The target is the bacterial nitrogen regulatory protein P-II.

Target sequence: MKLIIFVTEDAHADAGVDALVAAGFRVTRLATTGGFLRRGNTTLLVGVEDNQVDRAHEIIQRAAPGTLAITMDLERYERL

Starting nanobody, numbered sequentially along the chain: QVQLVESGGALVQPGGSLRLSCAASGFTYRRYYARWYRQAPGKEREWVAGIGSSGRVIKYEDSVKGRFTISRDDARNTVYLQMNSLKPEDTAVYYCAKIVIDSGGLQYTYWGQGTQVTVSS

Predicted structure:
Amino acid sequence: MKLIIFVTEDAHADAGVDALVAAGFRVTRLATTGGFLRRGNTTLLVGVEDNQVDRAHEIIQRAAPGTLAITMDLERYERL
Amino acid sequence: QVQLVESGGALVQPGGSLRLSCAASGFTYRRYYARWYRQAPGKEREWVAGIGSSGRVIKYEDSVKGRFTISRDDARNTVYLQMNSLKPEDTAVYYCAKIVIDSGGLQYTYWGQGTQVTVSS
Repeated sequence: MKLIIFVTEDAHADAGVDALVAAGFRVTRLATTGGFLRRGNTTLLVGVEDNQVDRAHEIIQRAAPGTLAITMDLERYERL
Repeated sequence: QVQLVESGGALVQPGGSLRLSCAASGFTYRRYYARWYRQAPGKEREWVAGIGSSGRVIKYEDSVKGRFTISRDDARNTVYLQMNSLKPEDTAVYYCAKIVIDSGGLQYTYWGQGTQVTVSS
């Protein structure tokens, strides 16, 4: 299982979320205000199965071009 | 308070059509996403189709493209799945889901109880 962090411009965030959620992905949306990111970036956290990483990237590439994507392995995902 | 109820599942012959409905009560969000899932015996629940908050973004799993159509009627608080050219492989319990992302960015999913679709000659 992977965690993808997408950092997108606020102007593209709604389109990115719409496309990912419609396609069956779980998305956590974090707004960024103040500090270093005053021009407004939105961070999306997406937990995905390994075989869905490329699909998620393709969706964002089309819906929110120019988005930064960071993909990490998840060793543990638990509800406490 | 929120309850989603699927209906329209039935036994049909291959090549037939069905229309599934997902009616919500107690669900008052204007901005939401909807999905259909299905679960065949002995398999994991799989995503089938999804529709975005505006109704303009629509996505399908590859095996149902061109055969299935998701739609929404917000006035009736209902989501639909039109299923055409049904195959035995489409046999499953079908579940609807409505998704809201709150002001804190967290995704909440409301599930229905499921409706059985059986495609058999």

All structures and binding effects described here were predicted by computation, and none was measured.

The first candidate was p.Gly52Tyr/p.Gln107Trp. The binder's Gly52, in CDR2, had grazed target Ala22, while Gln107, in CDR3, had rested against target Arg26 and hydrogen-bonded to it and to the Val27 backbone. Binding was expected to decrease sharply relative to the start. No reliable pose emerged, perhaps because one or both large rings did not fit.

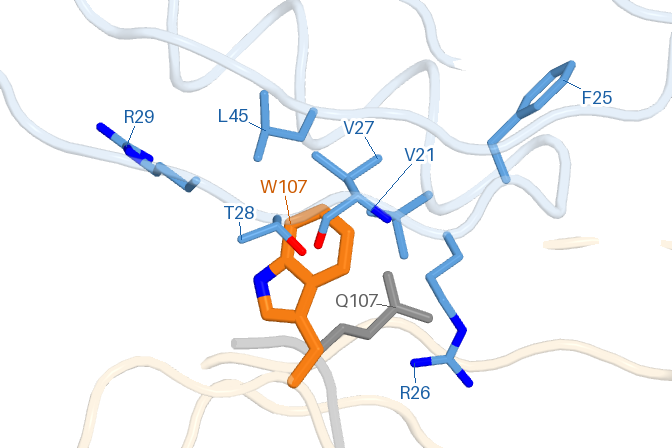
The p.Gln107Trp site, overlaid on the earlier pose near target Arg26 and Val27, with the old side chain gray, the new one orange and target residues blue. Here and below, any dashes link polar atoms that lie close in one sampled model; the text counts only contacts that most of the models share.

Next, p.Tyr33Arg/p.Ile99Thr/p.Gly105Leu changed a CDR1 tyrosine covering target Val17, Asp18 and Val21, plus CDR3 residues touching target Val21 and the Arg29 backbone. It probably left the nanobody binding far less tightly. The complex could not be modelled with confidence; losing nonpolar cover over Val21 was one possible cause.

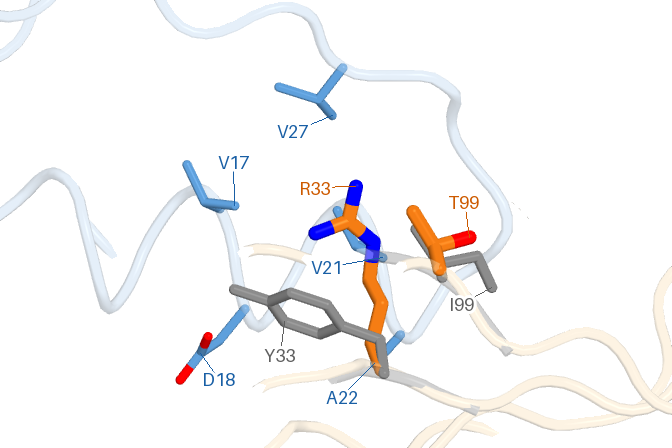
The p.Tyr33Arg/p.Ile99Thr sites, overlaid on the earlier pose near target Val17, Asp18 and Val21.

In CDR2, p.Ile51Met/p.Val57His/p.Lys59Tyr replaced an isoleucine skimming target Ala22, a valine against target Asp18 and Ala19, and a lysine along target Ala19, Ala22 and Ala23. Put simply, this candidate was predicted to stick more tightly, and it became the running best. His57 added contact with target Ala15 and a hydrogen bond to Asp18, while Tyr59 also reached target Ile59. The binder's Ser53 and Ser54 gained hydrogen bonds to that aspartate, although its Tyr33 and Trp47 lost theirs. The rings plausibly suited this alanine-rich helix face, but no substitution was isolated.

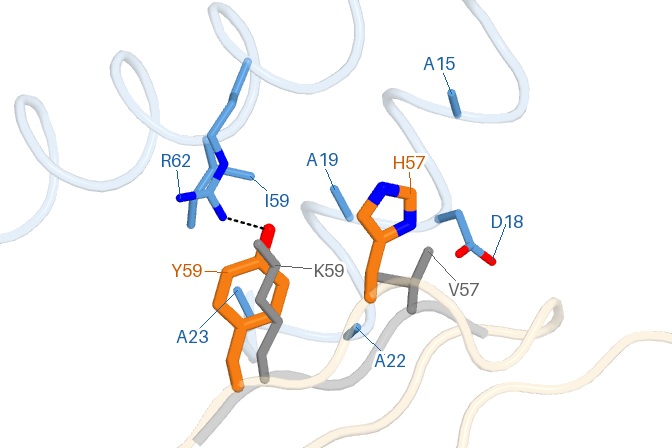
The p.Val57His/p.Lys59Tyr sites with target Ala15, Asp18, Ala19 and Ile59.

The CDR3 substitution p.Gly104Arg replaced a glycine at the fringe of target Arg29. The predicted direction for binding was upward, and Arg104 was carried forward. It made hardly any contact either, so the contacts did not explain the gain.

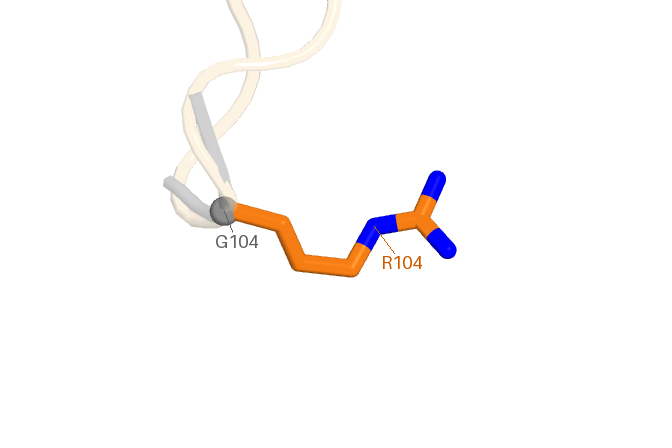
The p.Gly104Arg site, with no target residue near enough to draw.

With p.Ser53Asn, the change fell on a CDR2 serine hydrogen-bonded to target Asp18 through both backbone and side chain. In predicted binding, the candidate was on par with the running best, which kept Ser53. Asparagine made the same bonds, suggesting that either small polar residue could serve.

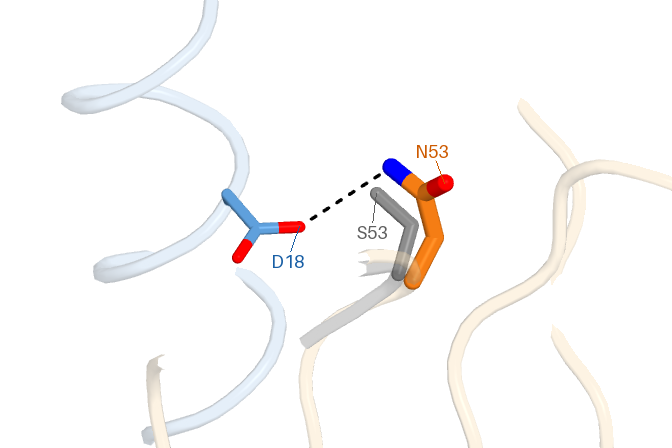
The p.Ser53Asn site with target Asp18.

The pair p.Gly50Lys/p.Tyr59Phe altered a CDR2 glycine beside target Ala22 and the tyrosine spanning target Ala19, Ala22, Ala23 and Ile59. The binder's computed hold was much weaker, and neither change was kept. No dependable pose was found. Crowding by lysine seemed a likelier cause than the missing hydroxyl, though the two were not separated.

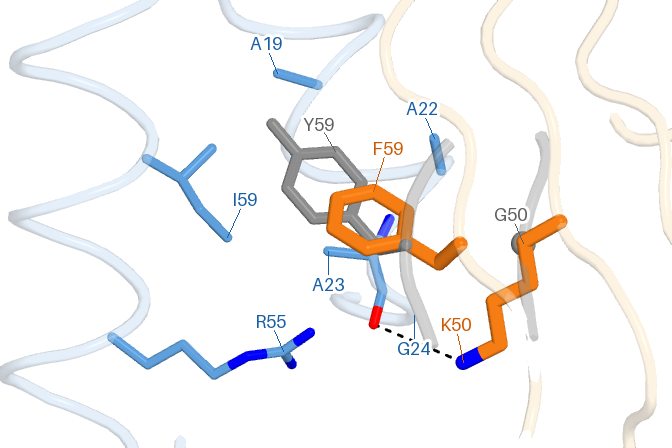
The p.Gly50Lys/p.Tyr59Phe sites with target Ala22, Ala23 and Ile59.

In p.Arg35Gln/p.Gly50Val/p.Gln107Phe, the binder's Gly50 and Gln107 changed along with Arg35, a CDR1 residue that had hydrogen-bonded to the target backbone at Val21 and Phe25. Binding was expected to fall steeply relative to the running best. The binder could not be placed reliably, possibly because it lost side-chain hydrogen bonds while gaining bulk at position 50.

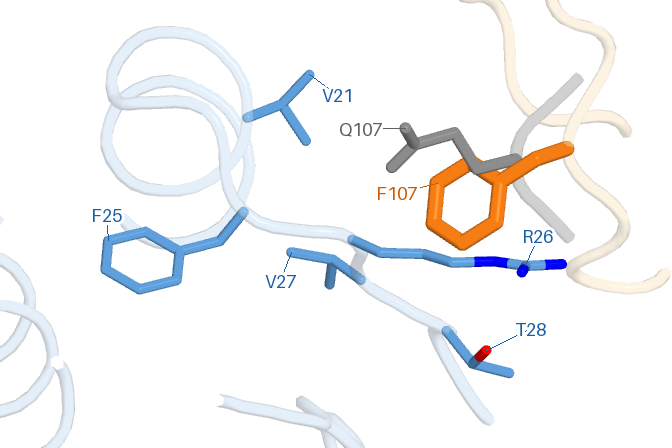
The p.Gln107Phe site, overlaid on the earlier pose near target Arg26 and Val27.

The candidate p.Arg35Leu/p.Met51Trp/p.Tyr59Arg replaced that same arginine, a methionine just reaching target Ala22, and the tyrosine on the helix face. By prediction, it bound less tightly and was dropped. Leu35 only brushed target Val21 and Gly24, Trp51 stayed peripheral, and Arg59 missed target Ala19. A leucine side chain cannot donate hydrogen bonds, which probably contributed.

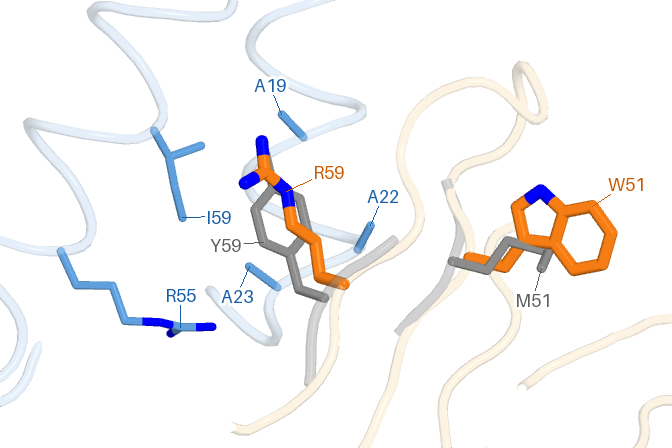
The p.Met51Trp/p.Tyr59Arg sites with target Ala19, Ala22, Ala23 and Ile59.

Then p.His57Tyr/p.Gly105Leu exchanged the histidine bonded to target Asp18 and the glycine paired with the target's Arg29 backbone. In short, the modelled binder stuck less tightly than the running best. Tyr57 reached target Ala63 and Leu105 leaned on target Arg29, but both hydrogen bonds disappeared, as did the one from Gln107 to target Val27. Extra packing apparently could not make up for them.

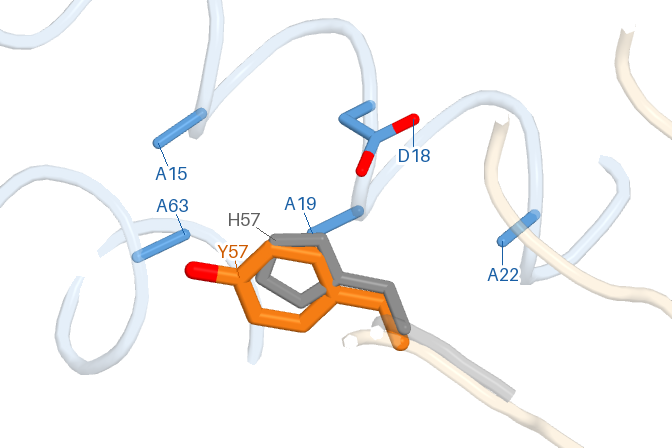
The p.His57Tyr site with target Ala15, Asp18, Ala19 and Ala63.

In p.Ser54Ile/p.Ile101Tyr, the outgoing CDR2 serine had hydrogen-bonded to target Asp18, and the CDR3 isoleucine had lightly touched target Val17 and Val21. Predicted binding moved in neither direction to speak of, so the running best stood. Tyr101 settled against both valines and target Val27, bonding to the latter's backbone, while binder positions 54 and 105 lost their hydrogen bonds. Gains and losses may have cancelled.

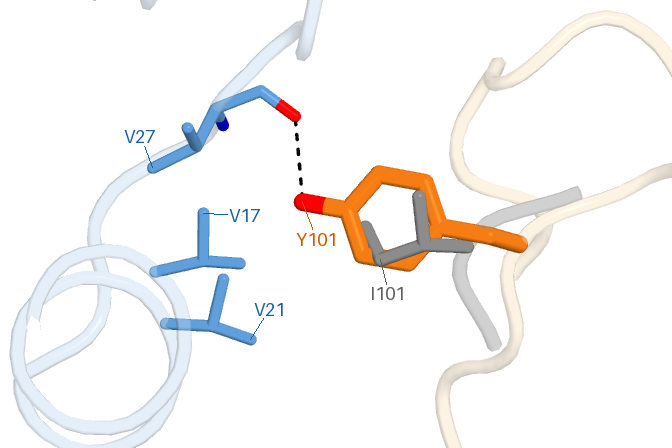
The p.Ile101Tyr site with target Val17, Val21 and Val27.

The pair p.His57Ile/p.Arg104Gly removed the histidine lying on target Ala15, Asp18 and Ala19, and the arginine near target Arg29. For binding, the prediction put it far below the running best. Ile57 lacked the Ala15 contact, and neither it nor binder Ser54 hydrogen-bonded to target Asp18, although binder Tyr33 did again. Both substitutions likely mattered, since Arg104 alone had outperformed glycine.

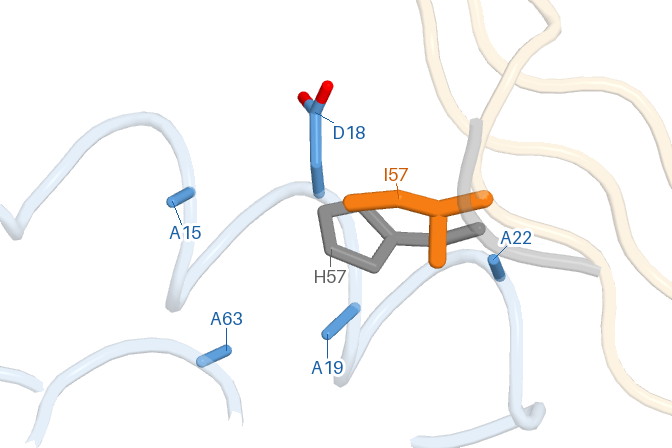
The p.His57Ile site with target Ala15, Asp18 and Ala19.

The single substitution p.Gly50Ser added a small side chain where glycine had grazed target Ala22. The binder's predicted hold was much weaker, so glycine stayed. Ser50 pressed against that alanine and bonded to its backbone, but Arg35 lost target Gly24 and Phe25, and framework Trp47 lost target Ala23. Even serine seemed to wedge the surfaces apart, consistent with the lysine and valine candidates.

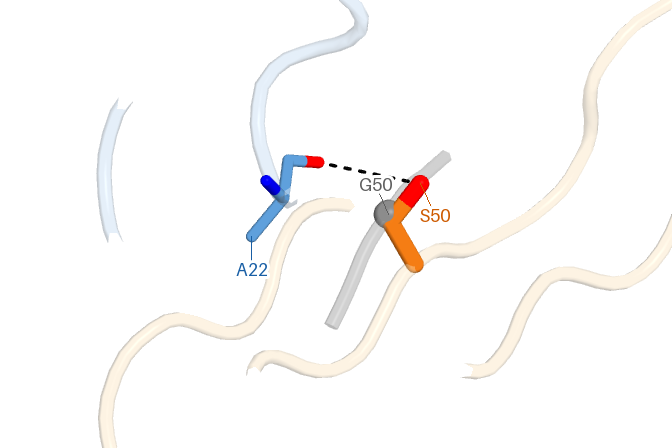
The p.Gly50Ser site with target Ala22.

With p.Met51Ile/p.Thr109Asp, position 51 near target Ala22 reverted, and a CDR3 threonine without steady target contact became acidic. Binding was expected to increase, making this the running best. Asp109 formed a salt bridge with target Arg26, while Ile51 remained marginal. Elsewhere, Tyr33 regained target Val17, and Arg31 regained its salt bridge to target Asp14, though close to the like-charged target Arg29. The new charge pair was a plausible cause, but was not tested alone.

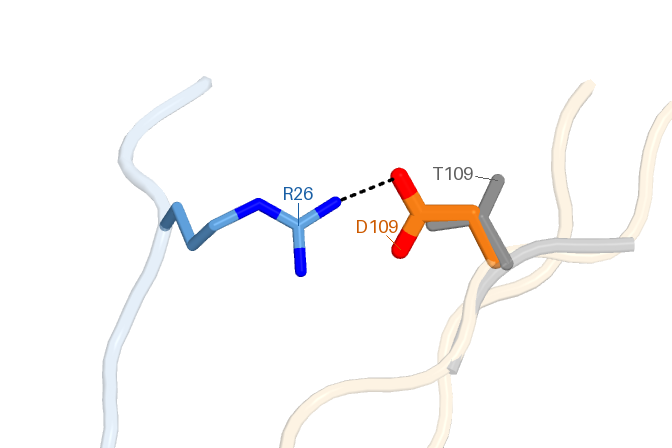
The p.Thr109Asp site with target Arg26.

The candidate p.Arg35Lys/p.Gly52Ala/p.Tyr59Leu changed the backbone-binding arginine, a glycine skirting target Asp18 and Ala22, and the tyrosine over the target's alanines. It probably bound far less tightly, going by the prediction, and was set aside. Lys35 bonded to target Val21 but not Phe25, and Leu59 missed target Ala19 and Ala22. Ala52 pressed on target Asp18, perhaps explaining why binder Ser53 lost its bonds there.

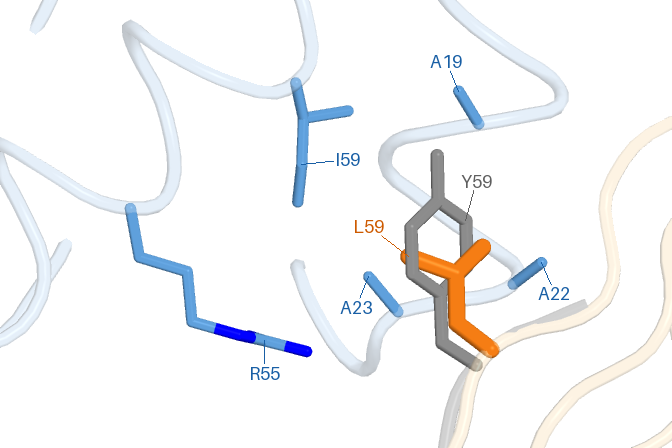
The p.Tyr59Leu site with target Ala19, Ala22, Ala23 and Ile59.

In p.Gly50Ile/p.Ser53Thr/p.Leu106Ile, the old residues had respectively bordered target Ala22, bonded to target Asp18 and, from CDR3, brushed target Thr28. Simply put, the binder was predicted to stick much less tightly than the running best. It had no trustworthy pose, and bulk at position 50 was again the leading suspect.

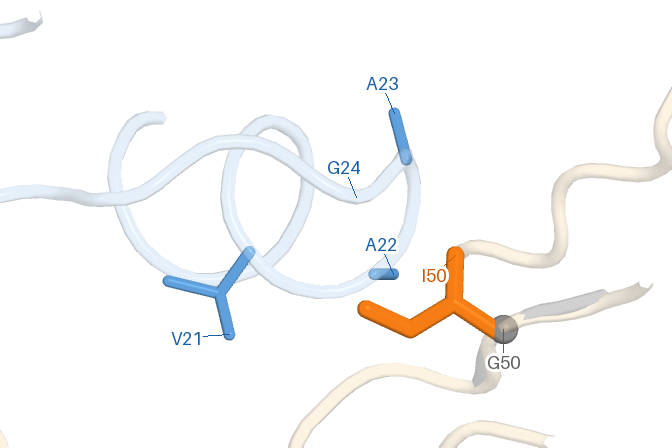
The p.Gly50Ile site, overlaid on the earlier pose near target Val21, Ala22 and Ala23.

The CDR2 set p.Gly52Ser/p.His57Asp/p.Tyr59Lys replaced the glycine near target Asp18 and both rings lying along that helix. The binder's computed hold was far weaker, leaving the running best unchanged. No convincing pose emerged. Repulsion between Asp57 and target Asp18, crowding at position 52 and lost aromatic packing could each have contributed.

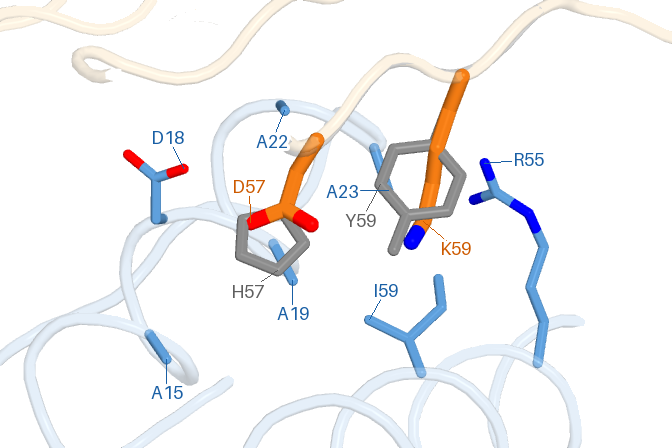
The p.His57Asp/p.Tyr59Lys sites, overlaid on the earlier pose near target Asp18, Ala19 and Ile59.

The best design overall carried p.Val57His/p.Lys59Tyr/p.Gly104Arg/p.Thr109Asp. It was predicted to bind far better than the start, with moderate confidence in its interface.

Final sequence: QVQLVESGGALVQPGGSLRLSCAASGFTYRRYYARWYRQAPGKEREWVAGIGSSGRHIYYEDSVKGRFTISRDDARNTVYLQMNSLKPEDTAVYYCAKIVIDSRGLQYDYWGQGTQVTVSS

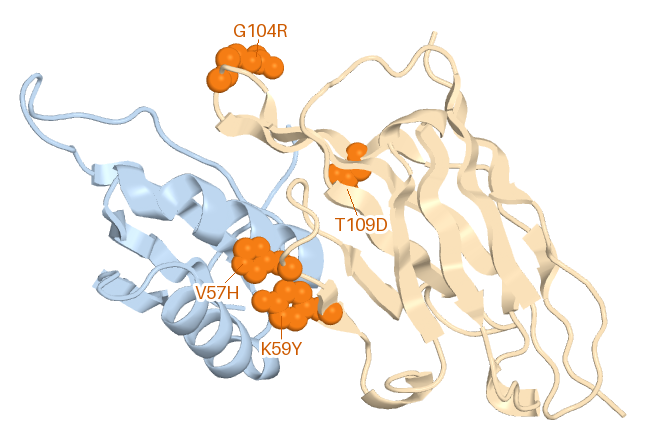
The whole final complex, with the target pale blue, the binder pale orange and side chains differing from the start as orange spheres.

The predictions favored a binder that covered the target's helix face with rings at Tyr33, His57 and Tyr59, supported by Trp47 and Ile99. They also favored hydrogen-bond donors at binder positions 53, 54 and 57 around target Asp18, though asparagine served at 53 and Ser54 could be traded away when Tyr101 came with it. Along the adjoining target loop, the preferred binder used Arg35, Gly105 and Gln107 for hydrogen bonds to the backbone. Asp109 and Arg31 complemented target Arg26 and Asp14, and Arg104 helped for reasons the contacts left open.

The clearest thing to avoid was a side chain at binder position 50. Every candidate replacing Gly52, Arg35, His57, Tyr59, Gly105 or Gln107 was also predicted to bind less well, though those substitutions always came with others.